# A nanobody against the ribonuclease P protein component

The starting design was a 121-residue nanobody (VHH) modeled against the ribonuclease P protein component of Candidatus Nitrosacidococcus. All structures and binding outcomes here were computed, not measured. Numbering is sequential along each chain, rather than by an antibody scheme.

Target: MKQLSFTRLMRLHRPIEFKQVFTTEKKVQSKIFTIFYRLNELSYPRLGMVIPRRHLSRAFDRNQIKRLVREGFRHRQKWLDGYDLIILSKKCISRSTYSELASTLDYQWEYLIKDFNIE

Starting nanobody: QVQLQESGGGLVQAGGSLRLSCAASGTFDLIVDSGWYRQAPGKEREFVAAIKHNGRTNYADSVKGRFTISRDNAKNTVYLQMNSLKPEDTAVYYCAVIVYYESVNRNEKYWGQGTQVTVSS

The predicted pose of the binder on its target:
Amino acid sequence: MKQLSFTRLMRLHRPIEFKQVFTTEKKVQSKIFTIFYRLNELSYPRLGMVIPRRHLSRAFDRNQIKRLVREGFRHRQKWLDGYDLIILSKKCISRSTYSELASTLDYQWEYLIKDFNIE
Amino acid sequence: QVQLQESGGGLVQAGGSLRLSCAASGTFDLIVDSGWYRQAPGKEREFVAAIKHNGRTNYADSVKGRFTISRDNAKNTVYLQMNSLKPEDTAVYYCAVIVYYESVNRNEKYWGQGTQVTVSS
């Protein structure tokens, strides 16, 4: 059920789509993640994720982070509507606890939502 | 810079109607969200209604069914139609907009100066 609401349409796929977001001047940074964003012309948000192997060598660990990011995005789609976002990990992610990752990402989501919405 | 010009406030009897307008002028590419907050004397500012570029609307529970937000993109103006007004709707109403600057991919939020709405019993 939850995976069906995070559909293929809501993913950035093509390199040009990533490039368009990365050229943005505006981003939300923490010690663990940088979130780049750009207004799109769609009626739904889109998500890209970049978690380099050099930041987390094990696929299991990278997939765990991706799941956390997708859940945060999925729960907030209404408030992220109209934006393309890229979540980029920073190197210190390998030294962060899961609790730190979750709370940091929640803060960054809420910061973006305040920037995106009147309410 | 963006400037907001609010109008349409005033004194009205309970059960009456008012239409607030907020016109945005200045340099920007588009309004991505716009809406209204209000603040009654001695109370905290509260959300009233918002309308996004794609037409999606949100309303505070206290005004649902009585207030309608709309916009005219050609005039960069947002409207609040307030029907069935009650004394508890008395407040200063503040327009707010979030504009987008494509060249730098940046949102900015602007607030109006406020317009008084007074509903007498």

The nanobody sat around the target's C-terminal tail. Binder D33, Y37, A50, A96 and I98 surrounded target I118, with D33 and Y37 hydrogen-bonding to its backbone. Binder L30, V32 and Y100 lay against L39 on a target strand, while CDR3 reached target T24, K26, Y83 and D115. Each step was compared with the reference, meaning the best design so far, initially this one.

## Step 1: G35→D, A96→M, N107→S

The predicted binding call for these substitutions was a large loss. No reliable pose emerged. Binder G35 (CDR1) and A96 (CDR3) had bordered target I118, so larger side chains may have crowded it. Serine might also have fallen short of N107's hydrogen bonds to target Y83 and D115.

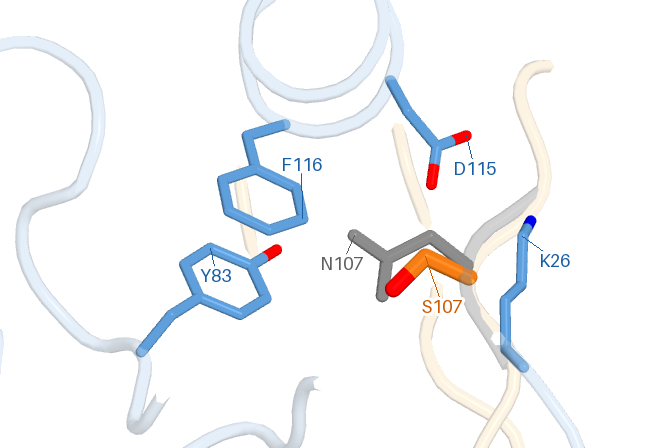
N107→S overlaid on the earlier pose near target Y83 and D115, with the old side chain gray, the new one orange and target residues blue. The close-ups each come from a single predicted structure, whose polar contacts are dashed; the text follows the consensus of the predictions, so the two can differ.

## Step 2: K52→D, V104→L, N107→L

As modeled, this set appeared to impair binding severely. Its placement was uncertain. In CDR2, K52 had hydrogen-bonded to target F116 and N117, a donor role aspartate cannot fill. Leucine likewise could not reproduce N107's side-chain hydrogen bonds. Binder V104 had lacked a consistent contact.

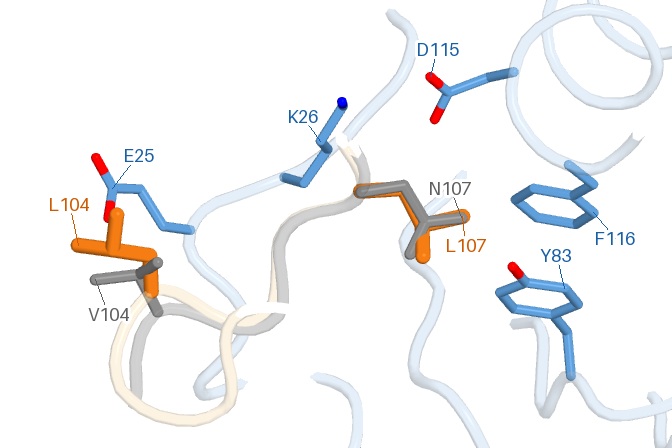
N107→L and V104→L overlaid on the earlier pose near target E25, K26, Y83 and D115.

## Step 3: R56→S, V104→S, K109→R

Where these substitutions were made, predicted affinity slipped. In CDR3, R109 gained hydrogen bonds to the backbone of target K114 and N117, but neither serine engaged steadily. R56's light contact with target K78 and D81 vanished, as did binder N54's bond to D81. Those CDR2 losses perhaps outweighed the gain.

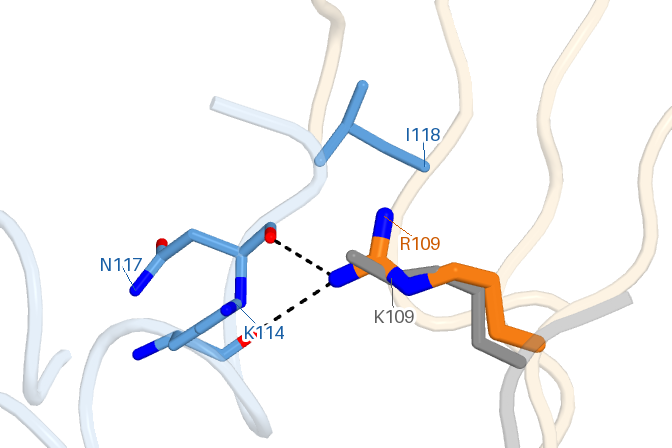
K109→R beside target K114, N117 and I118.

## Step 4: D33→F, S34→M, N105→Q

Compared with the reference, this trio produced much looser predicted binding. The model could not place it convincingly. Phenylalanine removed the polar CDR1 side chain that had bonded to target I118's backbone, and methionine added bulk next door. Glutamine lengthened the CDR3 side chain that had bonded to target T24.

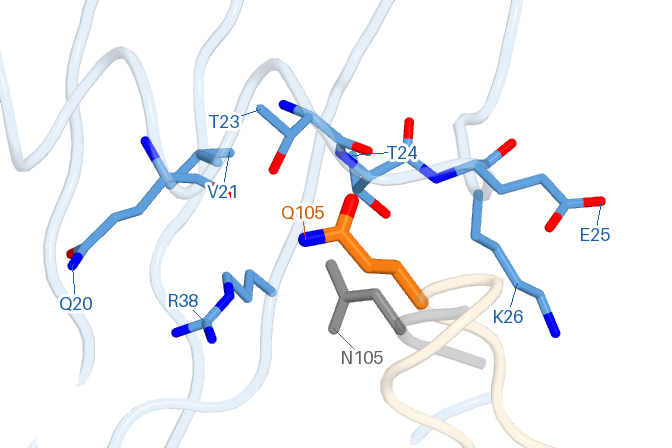
N105→Q overlaid on the earlier pose near target T24, E25 and K26.

## Step 5: I98→L, Y101→G, R106→P

Predicted binding by this CDR3 variant surpassed that of the reference. Proline removed an arginine lying close to target K26, plausibly relieving charge repulsion. G101 made a backbone hydrogen bond to K26, where tyrosine had been disengaged. L98 lay against target F116 and N117, whereas isoleucine had met N117 and I118.

Elsewhere, binder H53 and Y100 gained contacts with target L39, and binder N107 gained a backbone bond to target D115. No single substitution could be credited, and all three were carried into the new reference.

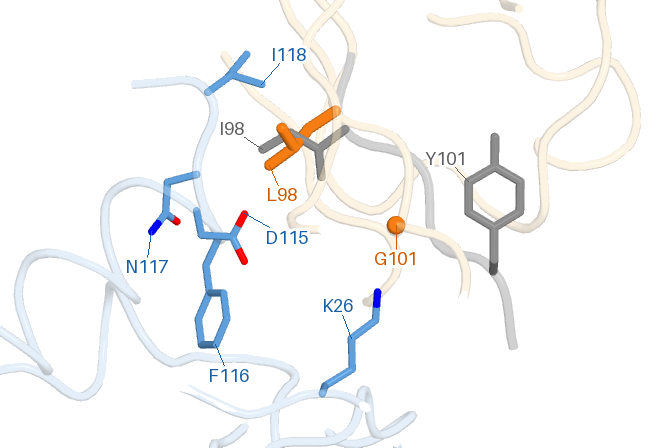
I98→L and Y101→G with target K26, F116, N117 and I118.

## Step 6: G35→A, L98→P, Y100→D

The computed call here was a large loss. No dependable pose was found. Aspartate removed the binder ring that had rested against target K26 and L39, proline may have distorted CDR3 beside target F116, and alanine added a methyl near target I118.

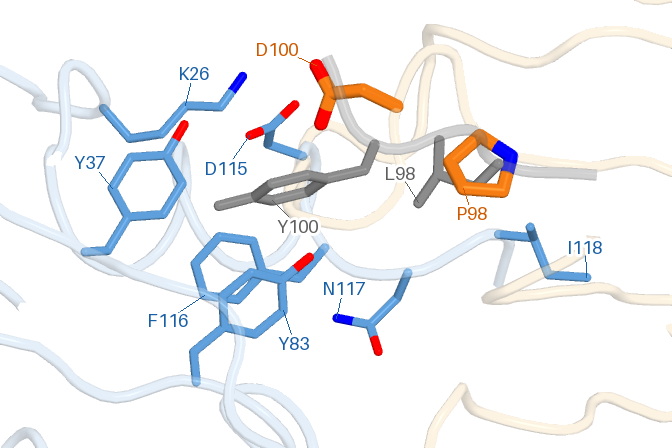
Y100→D and L98→P overlaid on the earlier pose near target K26, Y83 and F116.

## Step 7: D33→L, L98→I, K109→E

In the model, these changes appeared to weaken binding sharply. The pose was unresolved. Binder D33 and K109 had both hydrogen-bonded to target I118's backbone. Leucine has no polar group, and glutamate might be repelled by the acidic tail. Isoleucine 98 had been accommodated in the starting design, making it a less obvious suspect.

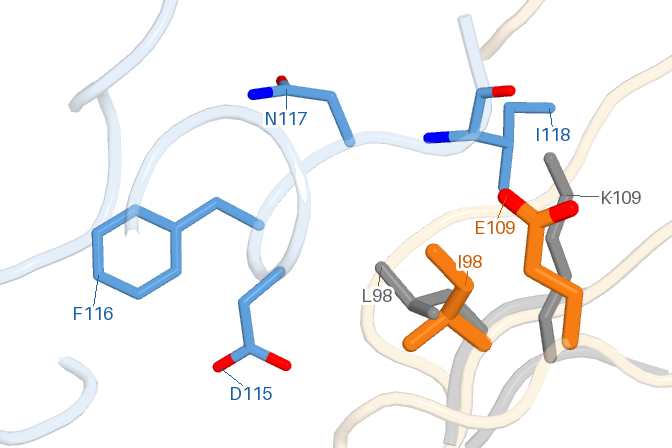
L98→I and K109→E overlaid on the earlier pose near target D115 through I118.

## Step 8: L30→W, Y100→R, S103→R

With these substitutions, expected affinity fell. W30 in CDR1 still met target L39, but R100 lost tyrosine's contacts there and brought positive charge near target K26. R103 kept its backbone bond to K26 but lost serine's bond to target E25. Both arginines offered plausible explanations.

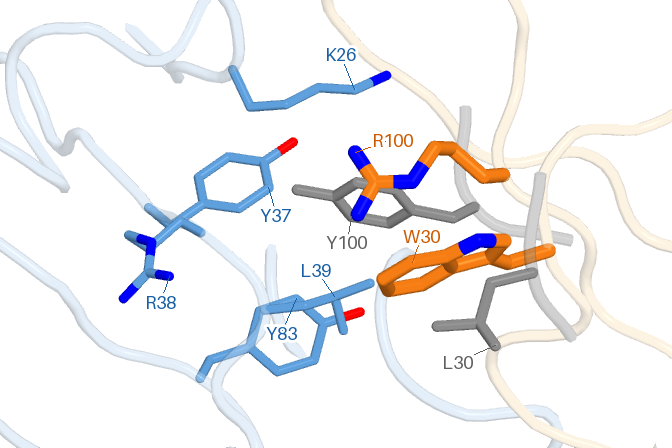
Y100→R and L30→W near target K26, R38 and L39.

## Step 9: S34→K, A50→K, L98→H

Against the reference, this combination gave far looser computed binding. It had no trustworthy pose. Long, charged lysines replaced small CDR1 and CDR2 residues bordering target I118, probably a poor match for that hydrophobic side chain. Histidine also altered the binder surface facing target F116.

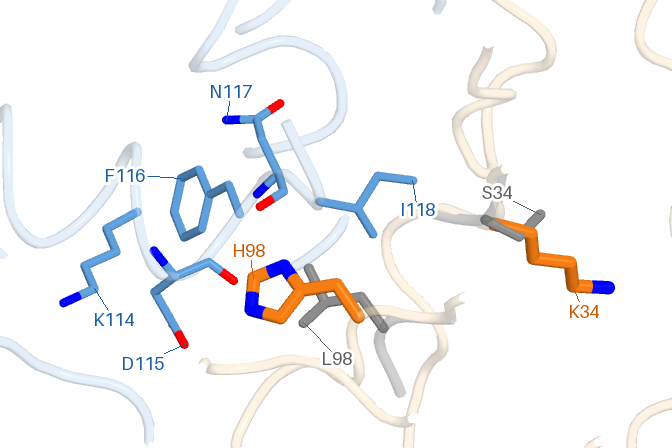
L98→H and S34→K overlaid on the earlier pose near target F116, N117 and I118.

## Step 10: D33→S, K52→R, G101→Y

This variant's predicted binding trailed the reference's. R52 kept lysine's bonds and added one to target D81's backbone, while Y101 retained the backbone bond to target K26. However, S33 only grazed target I118, and binder H53 and Y100 lost contacts with target L39. A looser hold on those two sites may explain the decline.

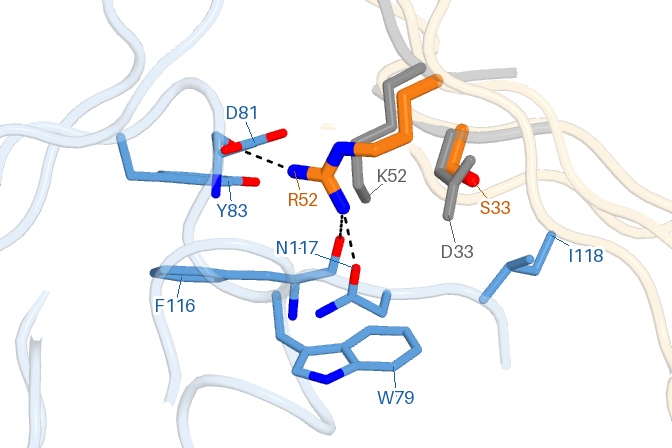
K52→R and D33→S near target D81, F116, N117 and I118.

## Step 11: H53→F, R56→Q, L98→S

The predicted verdict on this set was a heavy loss. Its position on the target was unclear. In CDR2, phenylalanine could not repeat H53's hydrogen bond to target N40, nor glutamine the salt bridge R56 had by then formed with target D81. Serine offered less surface to target F116.

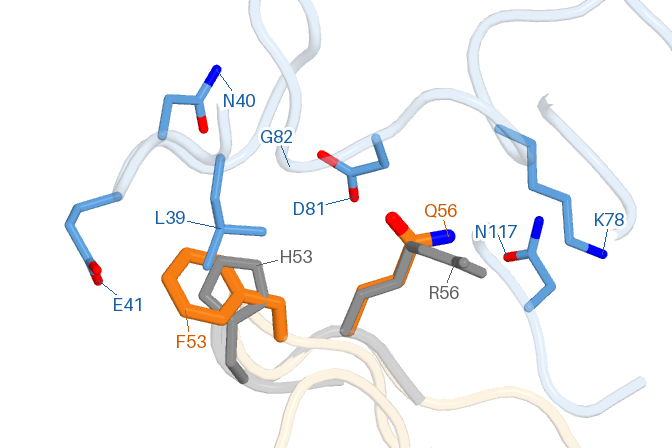
H53→F and R56→Q overlaid on the earlier pose near target L39, N40 and D81.

## Step 12: D33→G, G101→R, N107→G

When modeled, these substitutions appeared to impair binding. The glycines gave up D33's hydrogen bond to target I118 and N107's to target Y83 and D115, which new CDR2 contacts around target D81 apparently did not offset. R101 kept the backbone bond to target K26.

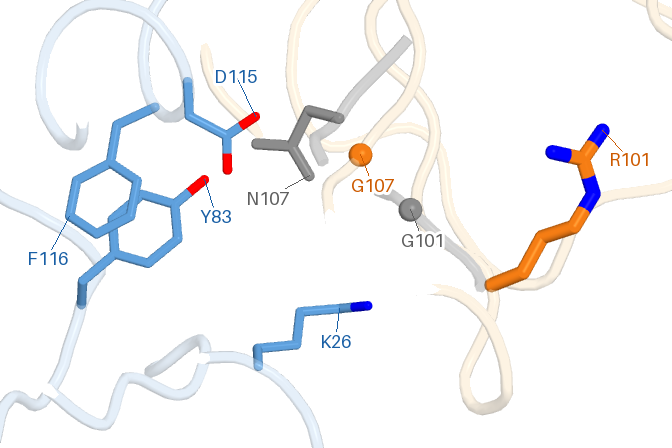
N107→G and G101→R near target K26, Y83 and D115.

## Step 13: G35→N, S103→E, V104→Y

Where these changes were made, predicted affinity dropped steeply. No convincing complex was obtained. Binder S103 had hydrogen-bonded to target E25, so glutamate risked repulsion. Tyrosine enlarged V104, which also touched E25, and asparagine may have crowded the space near target I118.

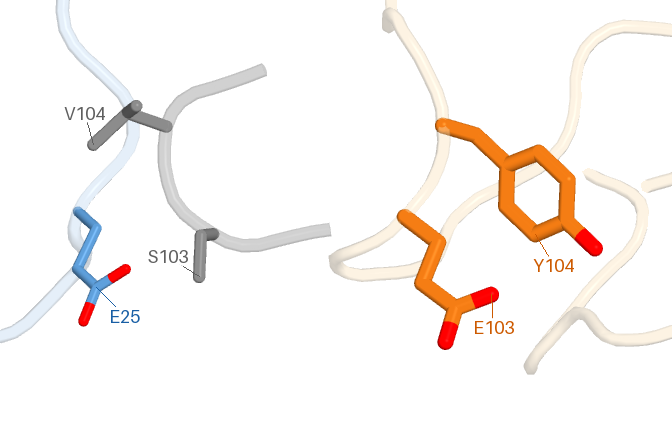
V104→Y and S103→E overlaid on the earlier pose beside target E25.

## Step 14: D33→A, A50→T, A96→K

Compared with the reference, this set produced roughly equivalent predicted binding. A33 and T50 both touched target I118. Binder positions 33 and 37 lost their hydrogen bonds to its backbone, but K96 supplied one and added packing, possibly compensating.

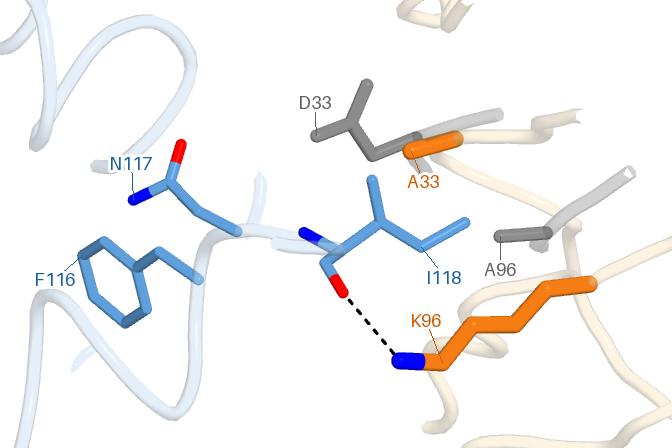
D33→A and A96→K beside target F116, N117 and I118.

## Step 15: A96→L, L98→N, V104→Y

Modeled binding by this variant resembled the reference's. L96 and N98 rested against target I118, and N98 bonded to the backbone of target D115 and F116. Meanwhile, binder K109 shifted from I118 to target K114 and D115, suggesting an even trade. Y104 kept valine's contact with target E25, so tyrosine was tolerable in this setting.

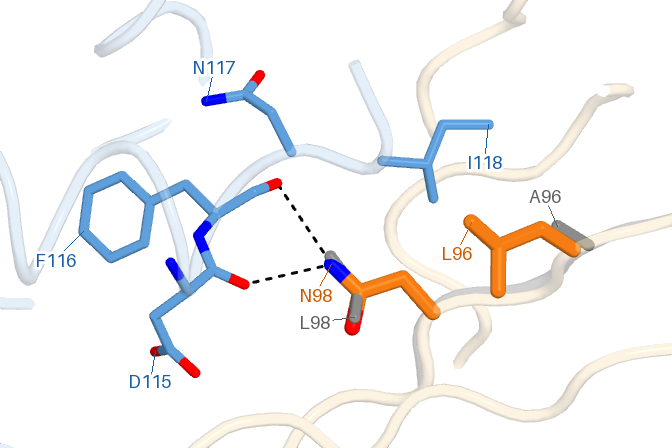
L98→N and A96→L beside target D115 through I118.

## Step 16: S34→E, V97→S, P106→M

The computed call for this trio was a large loss. The pose was indeterminate. Binder S34 and V97 had only brushed target I118, and P106 target Y111 and D115, so the contacts explained little. Disturbance of the nanobody's own structure was one possibility.

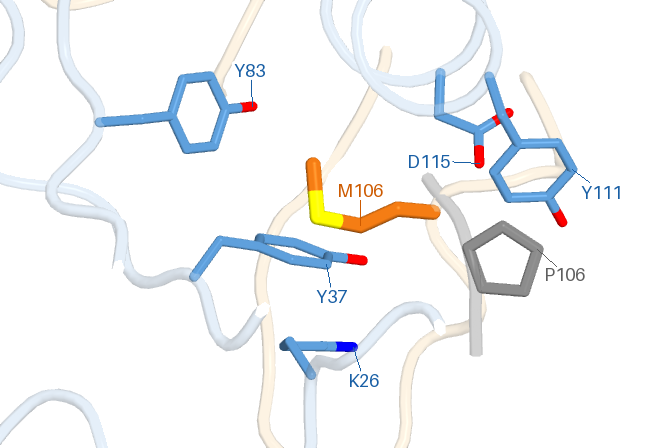
P106→M near target K26, Y111 and D115.

## Step 17: R56→K, L98→E, G101→A

In the model, this combination appeared to impair binding greatly. No clear placement resulted. Glutamate put negative charge where leucine had met target F116, near acidic D115. Lysine kept the charge R56 had presented to target D81, though with less reach, and G101's bond to target K26 had used only backbone.

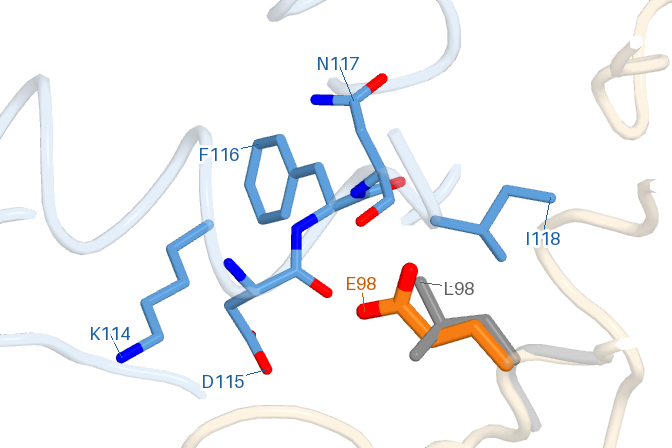
L98→E overlaid on the earlier pose near target D115, F116 and N117.

## Step 18: D33→Q, N54→D, G101→K

With these substitutions, predicted affinity climbed. Q33 preserved the packing and hydrogen bond at target I118, and K101 the backbone bond to target K26. D54 lost asparagine's bonds to target L42 and D81. Binder K52 traded its bonds to target F116 and N117 for a salt bridge with D81, while binder R56 gained contact with target S43.

That CDR2 rearrangement may have helped, as might removing a negative charge near the acidic tail, but neither was isolated. All three substitutions were kept.

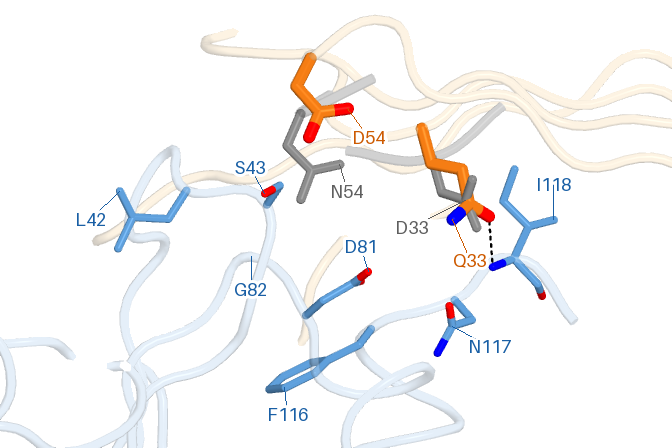
D33→Q and N54→D near target L42, S43, D81 and I118.

## The resulting design

The best design came from step 18 and carried D33→Q, N54→D, I98→L, G101→K and R106→P. Its interface was modeled with confidence, and its predicted binding was far better than the start's.

Final nanobody: QVQLQESGGGLVQAGGSLRLSCAASGTFDLIVQSGWYRQAPGKEREFVAAIKHDGRTNYADSVKGRFTISRDNAKNTVYLQMNSLKPEDTAVYYCAVLVYKESVNPNEKYWGQGTQVTVSS

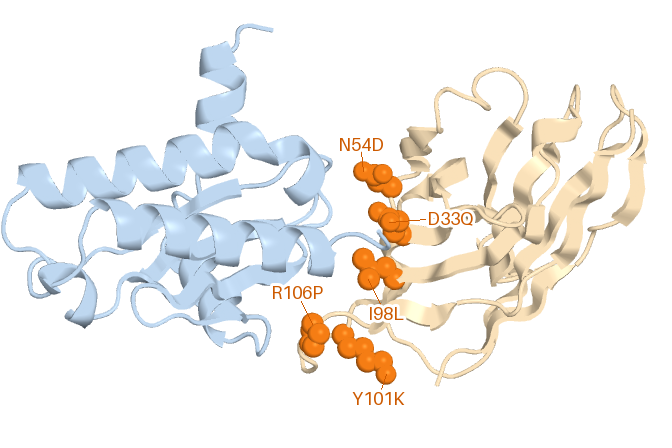
The whole final complex, with the target pale blue, the binder pale orange and side chains differing from the start as orange spheres.

## What this target wants

The predictions favored enclosing target I118 while hydrogen-bonding to the tail's backbone. Binder Q33 and K109 did both, with packing from Y37, A96 and W111, and L98 covered target F116 and N117. Asparagine at binder 98 and lysine or leucine at 96 were tolerated in particular combinations.

They also favored positive binder residues facing target acids: K52 and R56 at D81, and framework R45 at E119. In CDR3, the preferred arrangement had aromatic Y100 against target K26 and L39, E102 paired with target R38, and polar N107 bonding to target Y83 and D115. Binder 101 bonded through its backbone and accepted varied side chains.

Substitutions always came in groups, so the warnings are inferences. The predictions argued against arginine at binder 100 or 106 near target K26, acids at binder 98, 103 or 109, and giving up N107. Every variant that enlarged binder S34 or G35 fared far worse, so the models favored keeping both small.